# Mutating a nanobody against an ANTAR domain-containing protein

The target is an ANTAR domain-containing protein from Micrococcales: MLLAWRDPALEQTCSSSDAIELRWPQSADAVRRLLWTVKHCRDLAALLRHPSVRVTSDSHRTETSLSVQMRKAGMRAMALARTGEVLGIAEADQLLRHASTTTALLVADLMAEGSGSLRKAM

The starting nanobody, numbered sequentially along its chain, is: QVQLQESGGGLVQAGGSLRLSCAASGNIRGIVAMGWYRQAPGKERELVAGITRGGKTIYADSVKGRFTISRDNAKNTVYLQMNSLKPEDTAVYYCAVLADISDSPFQFKFYWGQGTQVTVSS

Structure prediction before any mutation:
């Protein structure tokens, strides 16, 4: 799938293997694998069928977003139409309607274990 | 895992009718929507019709008024009644299932079958 980025700083970090390693030293491989896997799925239906990917609905936000998790890494993203507009896919019928034609995601956030707070060793 | 058994495809003359059926089996707890996709040669797989557990239906514009989707929730079976068939309806038809496989958070999985050929001759 094509990844668009809401945060240019996050995009810059995720475009460099060294920057990923620096940002998530304990989960860099998981972050790279998540990004590779999402990029190599053709569409949202392929992503929803992937055995190692967990897709959950975030119904608690005012924006329609999906949580895409793989092992220790995850992203929060929105489905993009071919026109570039954000699709409302919070409900089962809309997810069924758009899954095979959604080929792009807008990445809002990326989370992984071992970001700076874990290094402070609580 | 979910297994899908599709039936009812075949060869029919234009103006004719077919009824497709799809039975879901295996880990079917949490099926939230079922439907039909189709793929013609050289085209992308597209939604034809879908139905939610609550009975909400959706249709592609090209099949509205000609096709009717229905669901037997007790049998986890979806049906597609196809009337007034046109040569343009010629495709492989895929049963599709959307499942919520986790109680909290809701985790979506998408399944589809091996497909059944529908051929409409002029």
């Amino acid at each position: 799938m094509l990844l668009a980025w809401r945060d240019p700083a996050l995009e810059q970090t995720c475009s460099s293997s060294d920057a990923i390693e620096l940002r998530w030293p304990q989960s860099a491989d998981a972050v790279r694998r998540l990004l590779w896997t999402v990029k190599h799925c053709r569409d949202l239906a392929a992503l929803l069928r992937h055995p190692s990917v967990r897709v959950t609905s975030d119904s608690h936000r005012t924006e329609t977003s999906l949580s895409v998790q793989m092992r220790k890494a995850g992203m929060r993203a929105m489905a993009l139409a071919r026109t570039g507009e954000v699709l409302g896919i919070a409900e089962a019928d809309q997810l069924l309607r758009h899954a095979s034609t959604t080929t792009a995601l807008l990445v809002a956030d990326l989370m992984a274990e071992g970001s700076g707070s874990l290094r402070k060793a609580m | 895992q979910v297994q899908l058994q599709e039936s009812g495809g075949g060869l029919v003359q234009a103006g004719g009718s077919l009824r497709l059926s799809c039975a879901a089996s295996g880990n079917i707890r949490g099926i939230v929507a079922m439907g039909w996709y189709r793929q013609a040669p050289g085209k992308e797989r597209e939604l034809v019709a879908g139905i939610t557990r609550g009975g909400k239906t959706i249709y592609a514009d090209s099949v509205k008024g000609r096709f009717t989707i229905s669901r037997d929730n007790a049998k986890n079976t979806v049906y597609l009644q196809m009337n007034s068939l046109k040569p343009e309806d010629t495709a492989v038809y895929y049963c599709a299932v959307l499942a919520d496989i986790s109680d909290s958070p809701f985790q979506f999985k998408f399944y589809w079958g091996q497909g059944t050929q529908v051929t409409v001759s002029s």

Every structure and effect described here comes from computational prediction, not measurement.

## 1. G35T, I58F and Y59M

The first mutant combines G35->T, I58->F and Y59->M, and is predicted to bind far worse than its parent, the starting design. In the parent, I58 of CDR2 rests against D93 and R97 on a target helix, while G35 and Y59 only graze the target's L96 and R97, respectively. The mutant cannot be placed reliably on the target. Added bulk at 35 or 58 may crowd the helix, but the mutations are not tested separately.

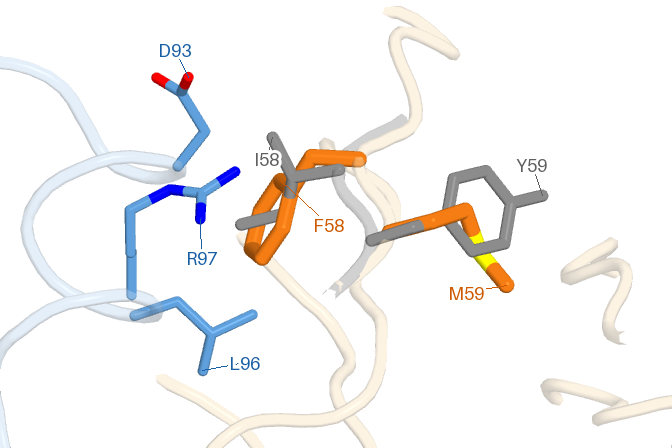
I58->F and Y59->M overlaid on the parent's pose near target D93, L96 and R97, with old side chains gray, new ones orange and target residues blue. Here and below, any dashes link polar atoms that lie close in one sampled model; the description keeps to bonds found in a majority of the models.

## 2. K56N, I58L and L98S

Together, K56->N, I58->L and L98->S are predicted to weaken binding greatly. The parent's K56 forms a salt bridge with target D93, and its L98, in CDR3, lies against target A92 and L95. Asparagine removes the charge, serine removes nonpolar surface, and leucine reshapes the side chain beside D93 and R97. Any of these could explain why no convincing complex emerges.

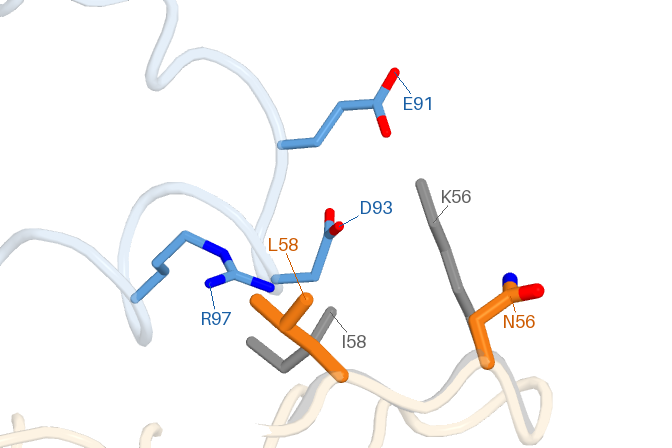
I58->L and K56->N superimposed on the parent's pose, with target E91, D93 and R97.

## 3. A33N

On its own, A33->N in CDR1 is predicted to be strongly deleterious. The alanine just brushes target A92 and L96, and with asparagine the binding mode becomes uncertain. A larger, polar side chain probably fits poorly against these nonpolar neighbors.

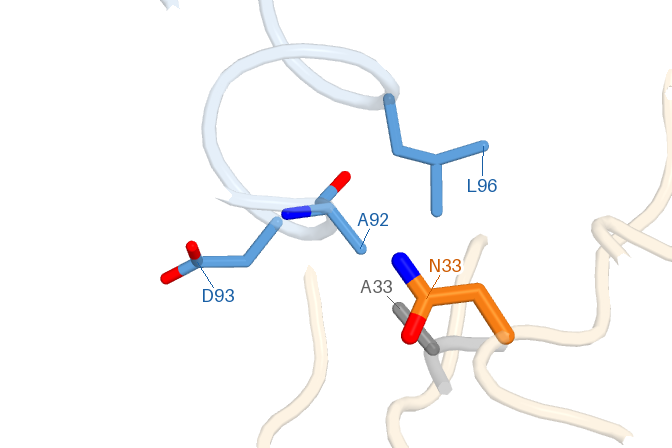
A33->N beside target A92, D93 and L96.

## 4. L98Y, F108L and K109V

The CDR3 mutant carrying L98->Y, F108->L and K109->V is predicted to bind much more weakly. In the parent, F108 makes a backbone hydrogen bond to V55 on a target strand and leans on S57 and L95, while K109 hydrogen-bonds to the backbone of target H50 and V53. Valine has no side-chain donor, and the other mutations alter the fit around L95. With no dependable structure, their contributions remain unclear.

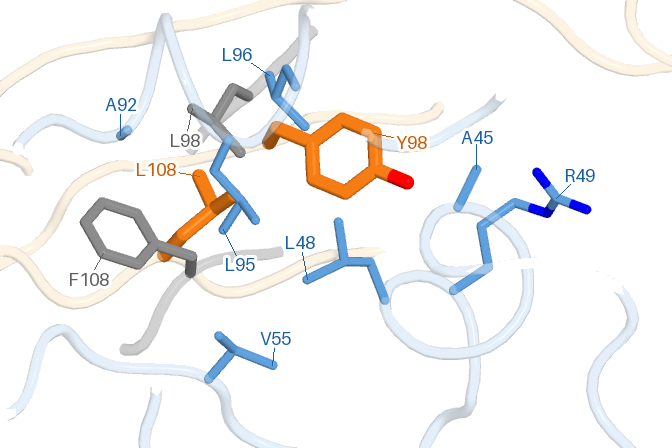
F108->L and L98->Y among target A45, L48, R49, V55, A92, L95 and L96.

## 5. L98D

L98->D is predicted to bind far worse. It puts a carboxylate where leucine covers target A92 and L95, and the nanobody no longer docks convincingly. Burying a charge against nonpolar side chains is costly, which suggests that this position needs hydrophobic character.

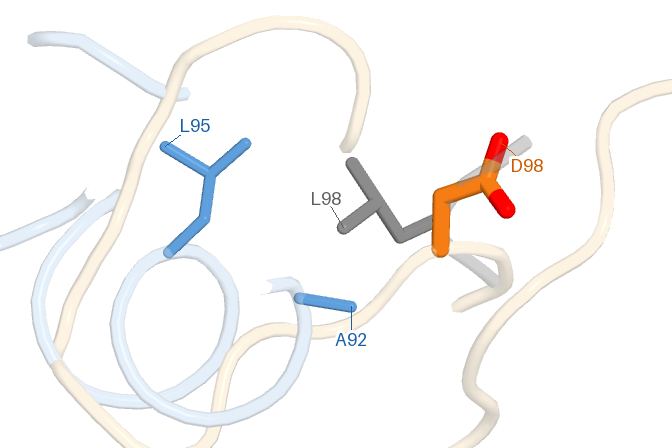
L98->D laid onto the parent's pose next to target A92 and L95.

## 6. G50E

A large loss of binding is predicted for G50->E in CDR2. The glycine makes only glancing contact with target L96, and the mutant has no well-defined placement. Glycine may be useful here because it leaves room for the target helix.

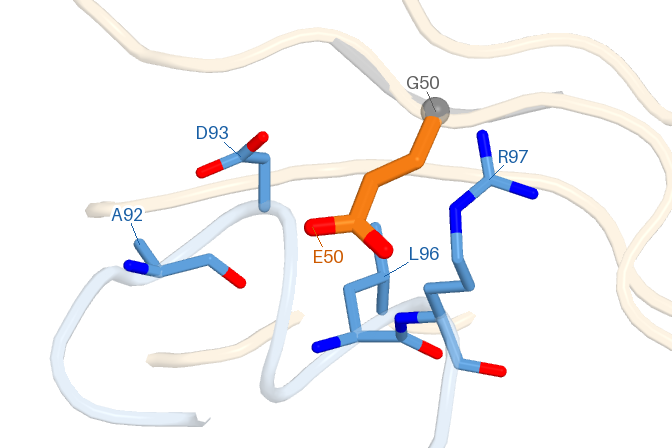
G50->E overlaid on the parent's pose, with target A92, D93, L96 and R97.

## 7. Q107V

Q107->V in CDR3 is predicted to be about neutral. Valine still lies against target R54 and T56 but cannot make glutamine's hydrogen bond to R54. Elsewhere, the binder's A33 settles against L96, while F106 loses its backbone bond to S57 and F110 loses contact with A99. The R54 hydrogen bond appears dispensable, and the parent stays.

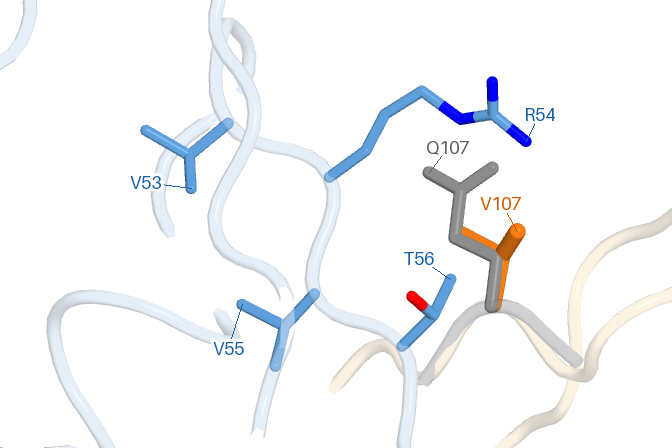
Q107->V alongside target V53, R54, V55 and T56.

## 8. G50R

With G50->R, the nanobody is predicted to bind much more weakly. A long, positive side chain replaces the glycine near target L96, and again no reliable complex forms. Since both charges fare badly, lack of space is a plausible cause, though burying either charge could also hurt.

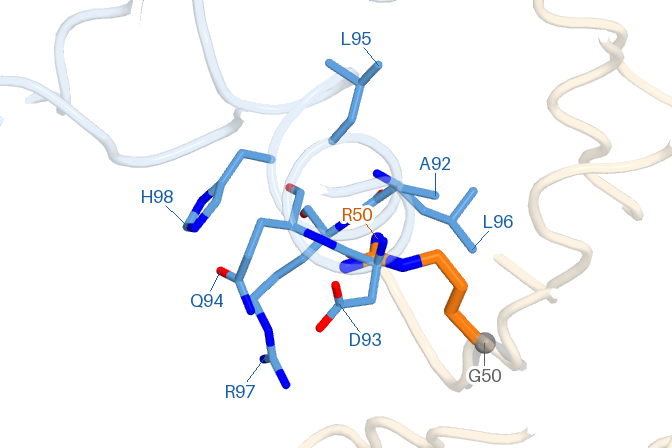
G50->R superimposed on the parent's pose, with the target stretch from A92 to H98.

## 9. F106K

F106->K in CDR3 is predicted to strengthen binding, and this mutant becomes the parent. Both residues form the same backbone hydrogen bond with target S57, while the neighboring Q107 loses its bond to R54. These contacts do not explain the gain, though they suggest the aromatic ring is unnecessary.

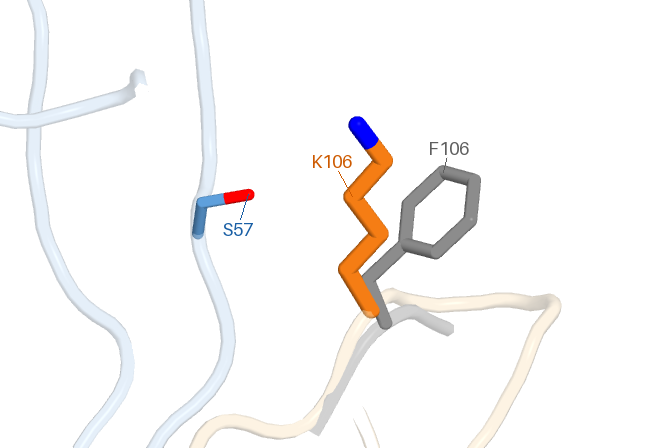
F106->K next to target S57.

## 10. I58V, L98K and P105T

The combination of I58->V, L98->K and P105->T is predicted to be strongly deleterious. The parent's I58 touches target R97, L98 covers A92 and L95, and P105 rests on T56. The mutant's position cannot be resolved. A charge at 98 is a reasonable suspect given the aspartate result, but the shorter valine or the loss of proline's rigidity could contribute.

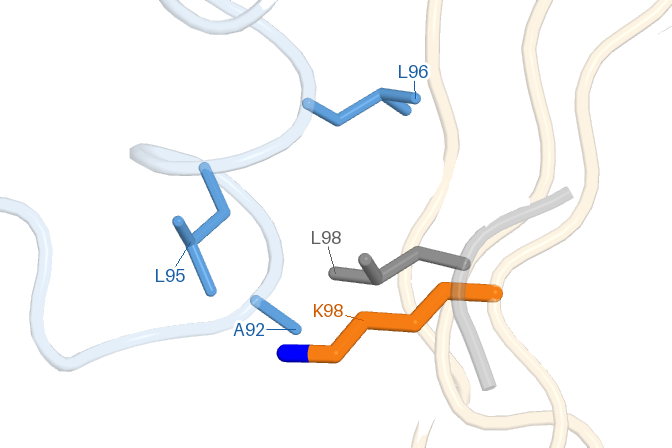
L98->K laid onto the parent's pose near target A92, L95 and L96.

## 11. F110L

F110->L in CDR3 is predicted to bind much more tightly, and it is carried forward. In the parent, phenylalanine contacts target L48, R49, L96 and A99. Leucine keeps L48 and R49, along with a backbone hydrogen bond to L48, and trades L96 and A99 for A45.

The binder's A33 and L47 now close in on target L96, although K106 loses its backbone bond to S57. The smaller side chain may let the nanobody seat more snugly between the target's helices.

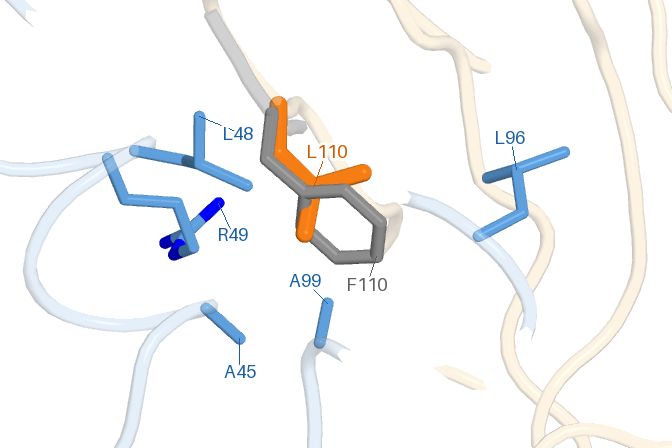
F110->L surrounded by target A45, L48, R49, L96 and A99.

## 12. Y59L, P105S and L110I

Making Y59->L, P105->S and L110->I is predicted to weaken binding sharply. Position 59 loses its faint contact with target R97, and serine only skims T56, where proline rested. Isoleucine keeps the L48 and R49 contacts, but both it and the framework's W112 lose target A45. K106 regains its backbone bond to S57. Isoleucine's branching near the backbone may suit the site poorly, though the other mutations could share the blame.

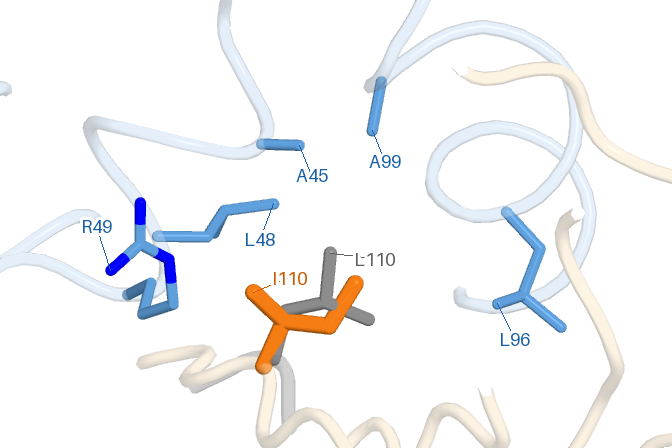
L110->I with target A45, L48, R49, L96 and A99.

## 13. A33W, K106H and K109L

The mutant with A33->W, K106->H and K109->L is predicted to bind far worse, and it yields no trustworthy complex. Tryptophan is a very large replacement for an alanine now nestled against target L96, and leucine cannot supply K109's side-chain hydrogen bonding to H50 and V53. The parent's K106 only brushes the target strand, so histidine's effect is hard to judge.

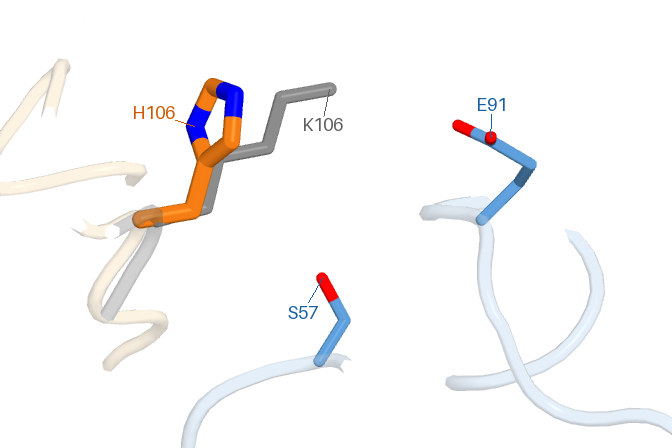
K106->H overlaid on the parent's pose near target S57 and E91.

## 14. K109R

Predicted binding is essentially unchanged by K109->R. Like lysine, arginine hydrogen-bonds to the backbone of target H50 and V53. Either long, positive donor seems to suit this loop, and the parent keeps its lysine.

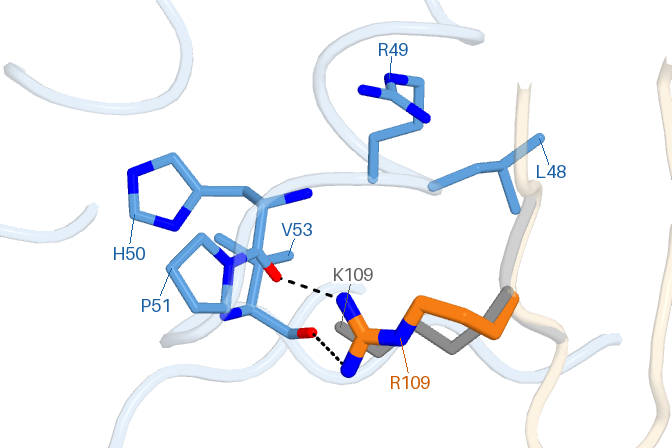
K109->R beside target L48, R49, H50, P51 and V53.

## 15. A33T, F108V and L110H

Combined, A33->T, F108->V and L110->H are predicted to bind much more weakly. Threonine adds bulk beside target L96, valine removes the ring lying against S57 and L95, and histidine brings polarity to leucine's site by A45, L48 and R49. Each could disturb the fit, and the model is too uncertain to show which does.

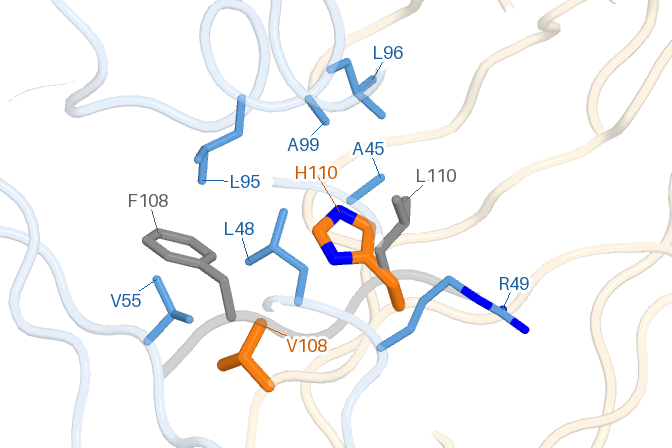
L110->H and F108->V laid onto the parent's pose, with target A45, L48, R49, V55, L95, L96 and A99.

## 16. P105E, Q107T and F108Y

P105->E, Q107->T and F108->Y are together predicted to be beneficial, and all pass into the new parent. Threonine keeps glutamine's contact with target R54 and adds a hydrogen bond to T56. Tyrosine preserves phenylalanine's backbone bond to V55 and its contacts with S57 and L95. Glutamate gives up proline's close contact with T56, only grazing it and S57, while K106 recovers its backbone bond to S57. Better pairing with the target strand may explain the gain, but no single mutation can be credited.

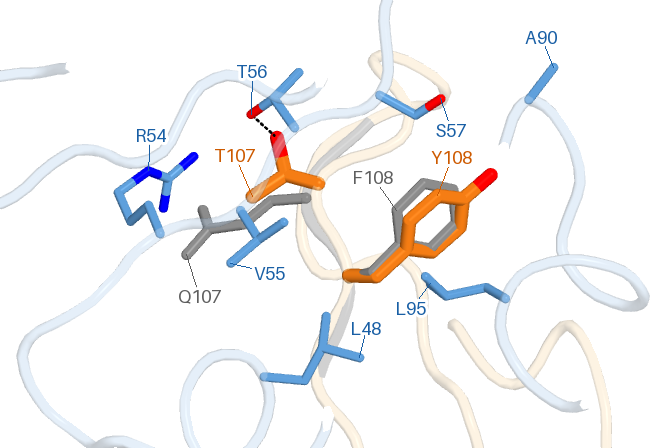
F108->Y and Q107->T with target L48, R54, V55, T56, S57, A90 and L95.

## 17. K56R

K56->R is predicted to bind about as well as the parent, which is retained. Arginine maintains the salt bridge with target D93 but fits less closely against it, and the binder's Y108 loses contact with S57. Either positive residue appears adequate here.

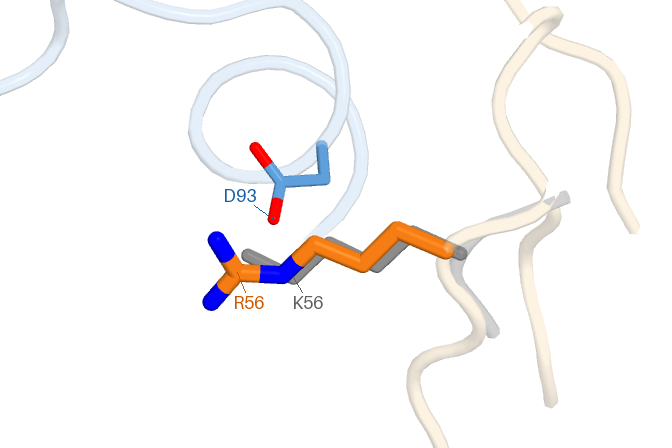
K56->R facing target D93.

## 18. T52Q, Y108K and Y111M

A large drop in binding is predicted for T52->Q, Y108->K and Y111->M. Glutamine keeps threonine's contact with target D93 and adds a hydrogen bond to its backbone, while methionine grazes R49 as tyrosine did. Lysine retains the V55 bond and L95 contact but loses S57. The binder's K106 also loses its S57 bond, although E105 gains a salt bridge with R54. Replacing a ring with a charge beside L95 may outweigh the new polar contacts, but that mutation is not isolated.

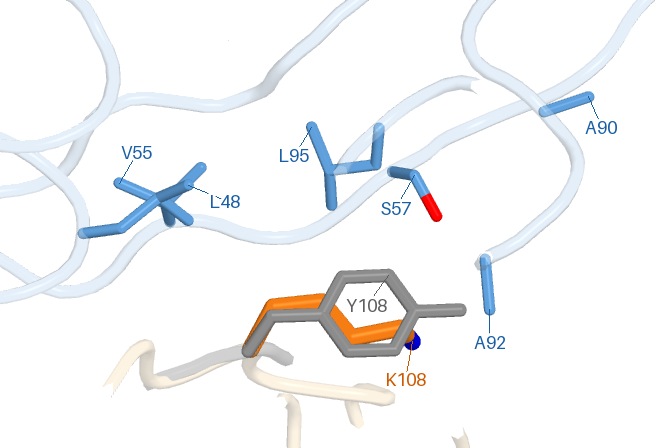
Y108->K among target L48, V55, S57, A90, A92 and L95.

## What this target wants from a binder

The best design is mutant 16, which carries P105->E, F106->K, Q107->T, F108->Y and F110->L. It has a confidently modelled interface and is predicted to bind far better than the starting nanobody.

Its sequence is: QVQLQESGGGLVQAGGSLRLSCAASGNIRGIVAMGWYRQAPGKERELVAGITRGGKTIYADSVKGRFTISRDNAKNTVYLQMNSLKPEDTAVYYCAVLADISDSEKTYKLYWGQGTQVTVSS

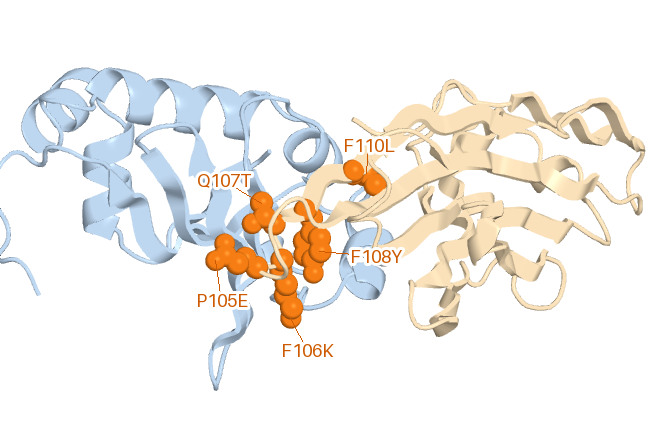
The final complex, with the target pale blue, the binder pale orange and side chains that differ from the start as orange spheres.

The predictions favor a CDR3 that pairs with the target strand, with backbone hydrogen bonds from binder positions 106 and 108 to S57 and V55. Lysine is preferred to phenylalanine at 106, and in the final model it forms a salt bridge with target E91. Threonine at 107 offers a hydrogen bond to T56, and an aromatic ring at 108 covers L95. Position 109 suits lysine or arginine, reaching the backbone of H50 and V53. Leucine at 110, against A45, L48 and R49, gives the largest predicted gain from a single mutation.

Along the target helix containing A92 to R97, the models favor keeping A33 and G50 small, L98 hydrophobic, and a positive residue at 56 opposite D93. The binder's V32, T52 and I58 also line this helix. Framework residues contribute too, although none is tested alone: Y37 and L47 meet target L96, E44 pairs with R42, R45 bonds to S100, and W112 rests against A45 and R49.

The clearest things to avoid, by these predictions, are bulky polar or charged side chains at 33 and 50 and a negative charge at 98. Removing the ring at 108 or the positive charge at 56 or 109 also looks risky, though that evidence comes only from combined mutations.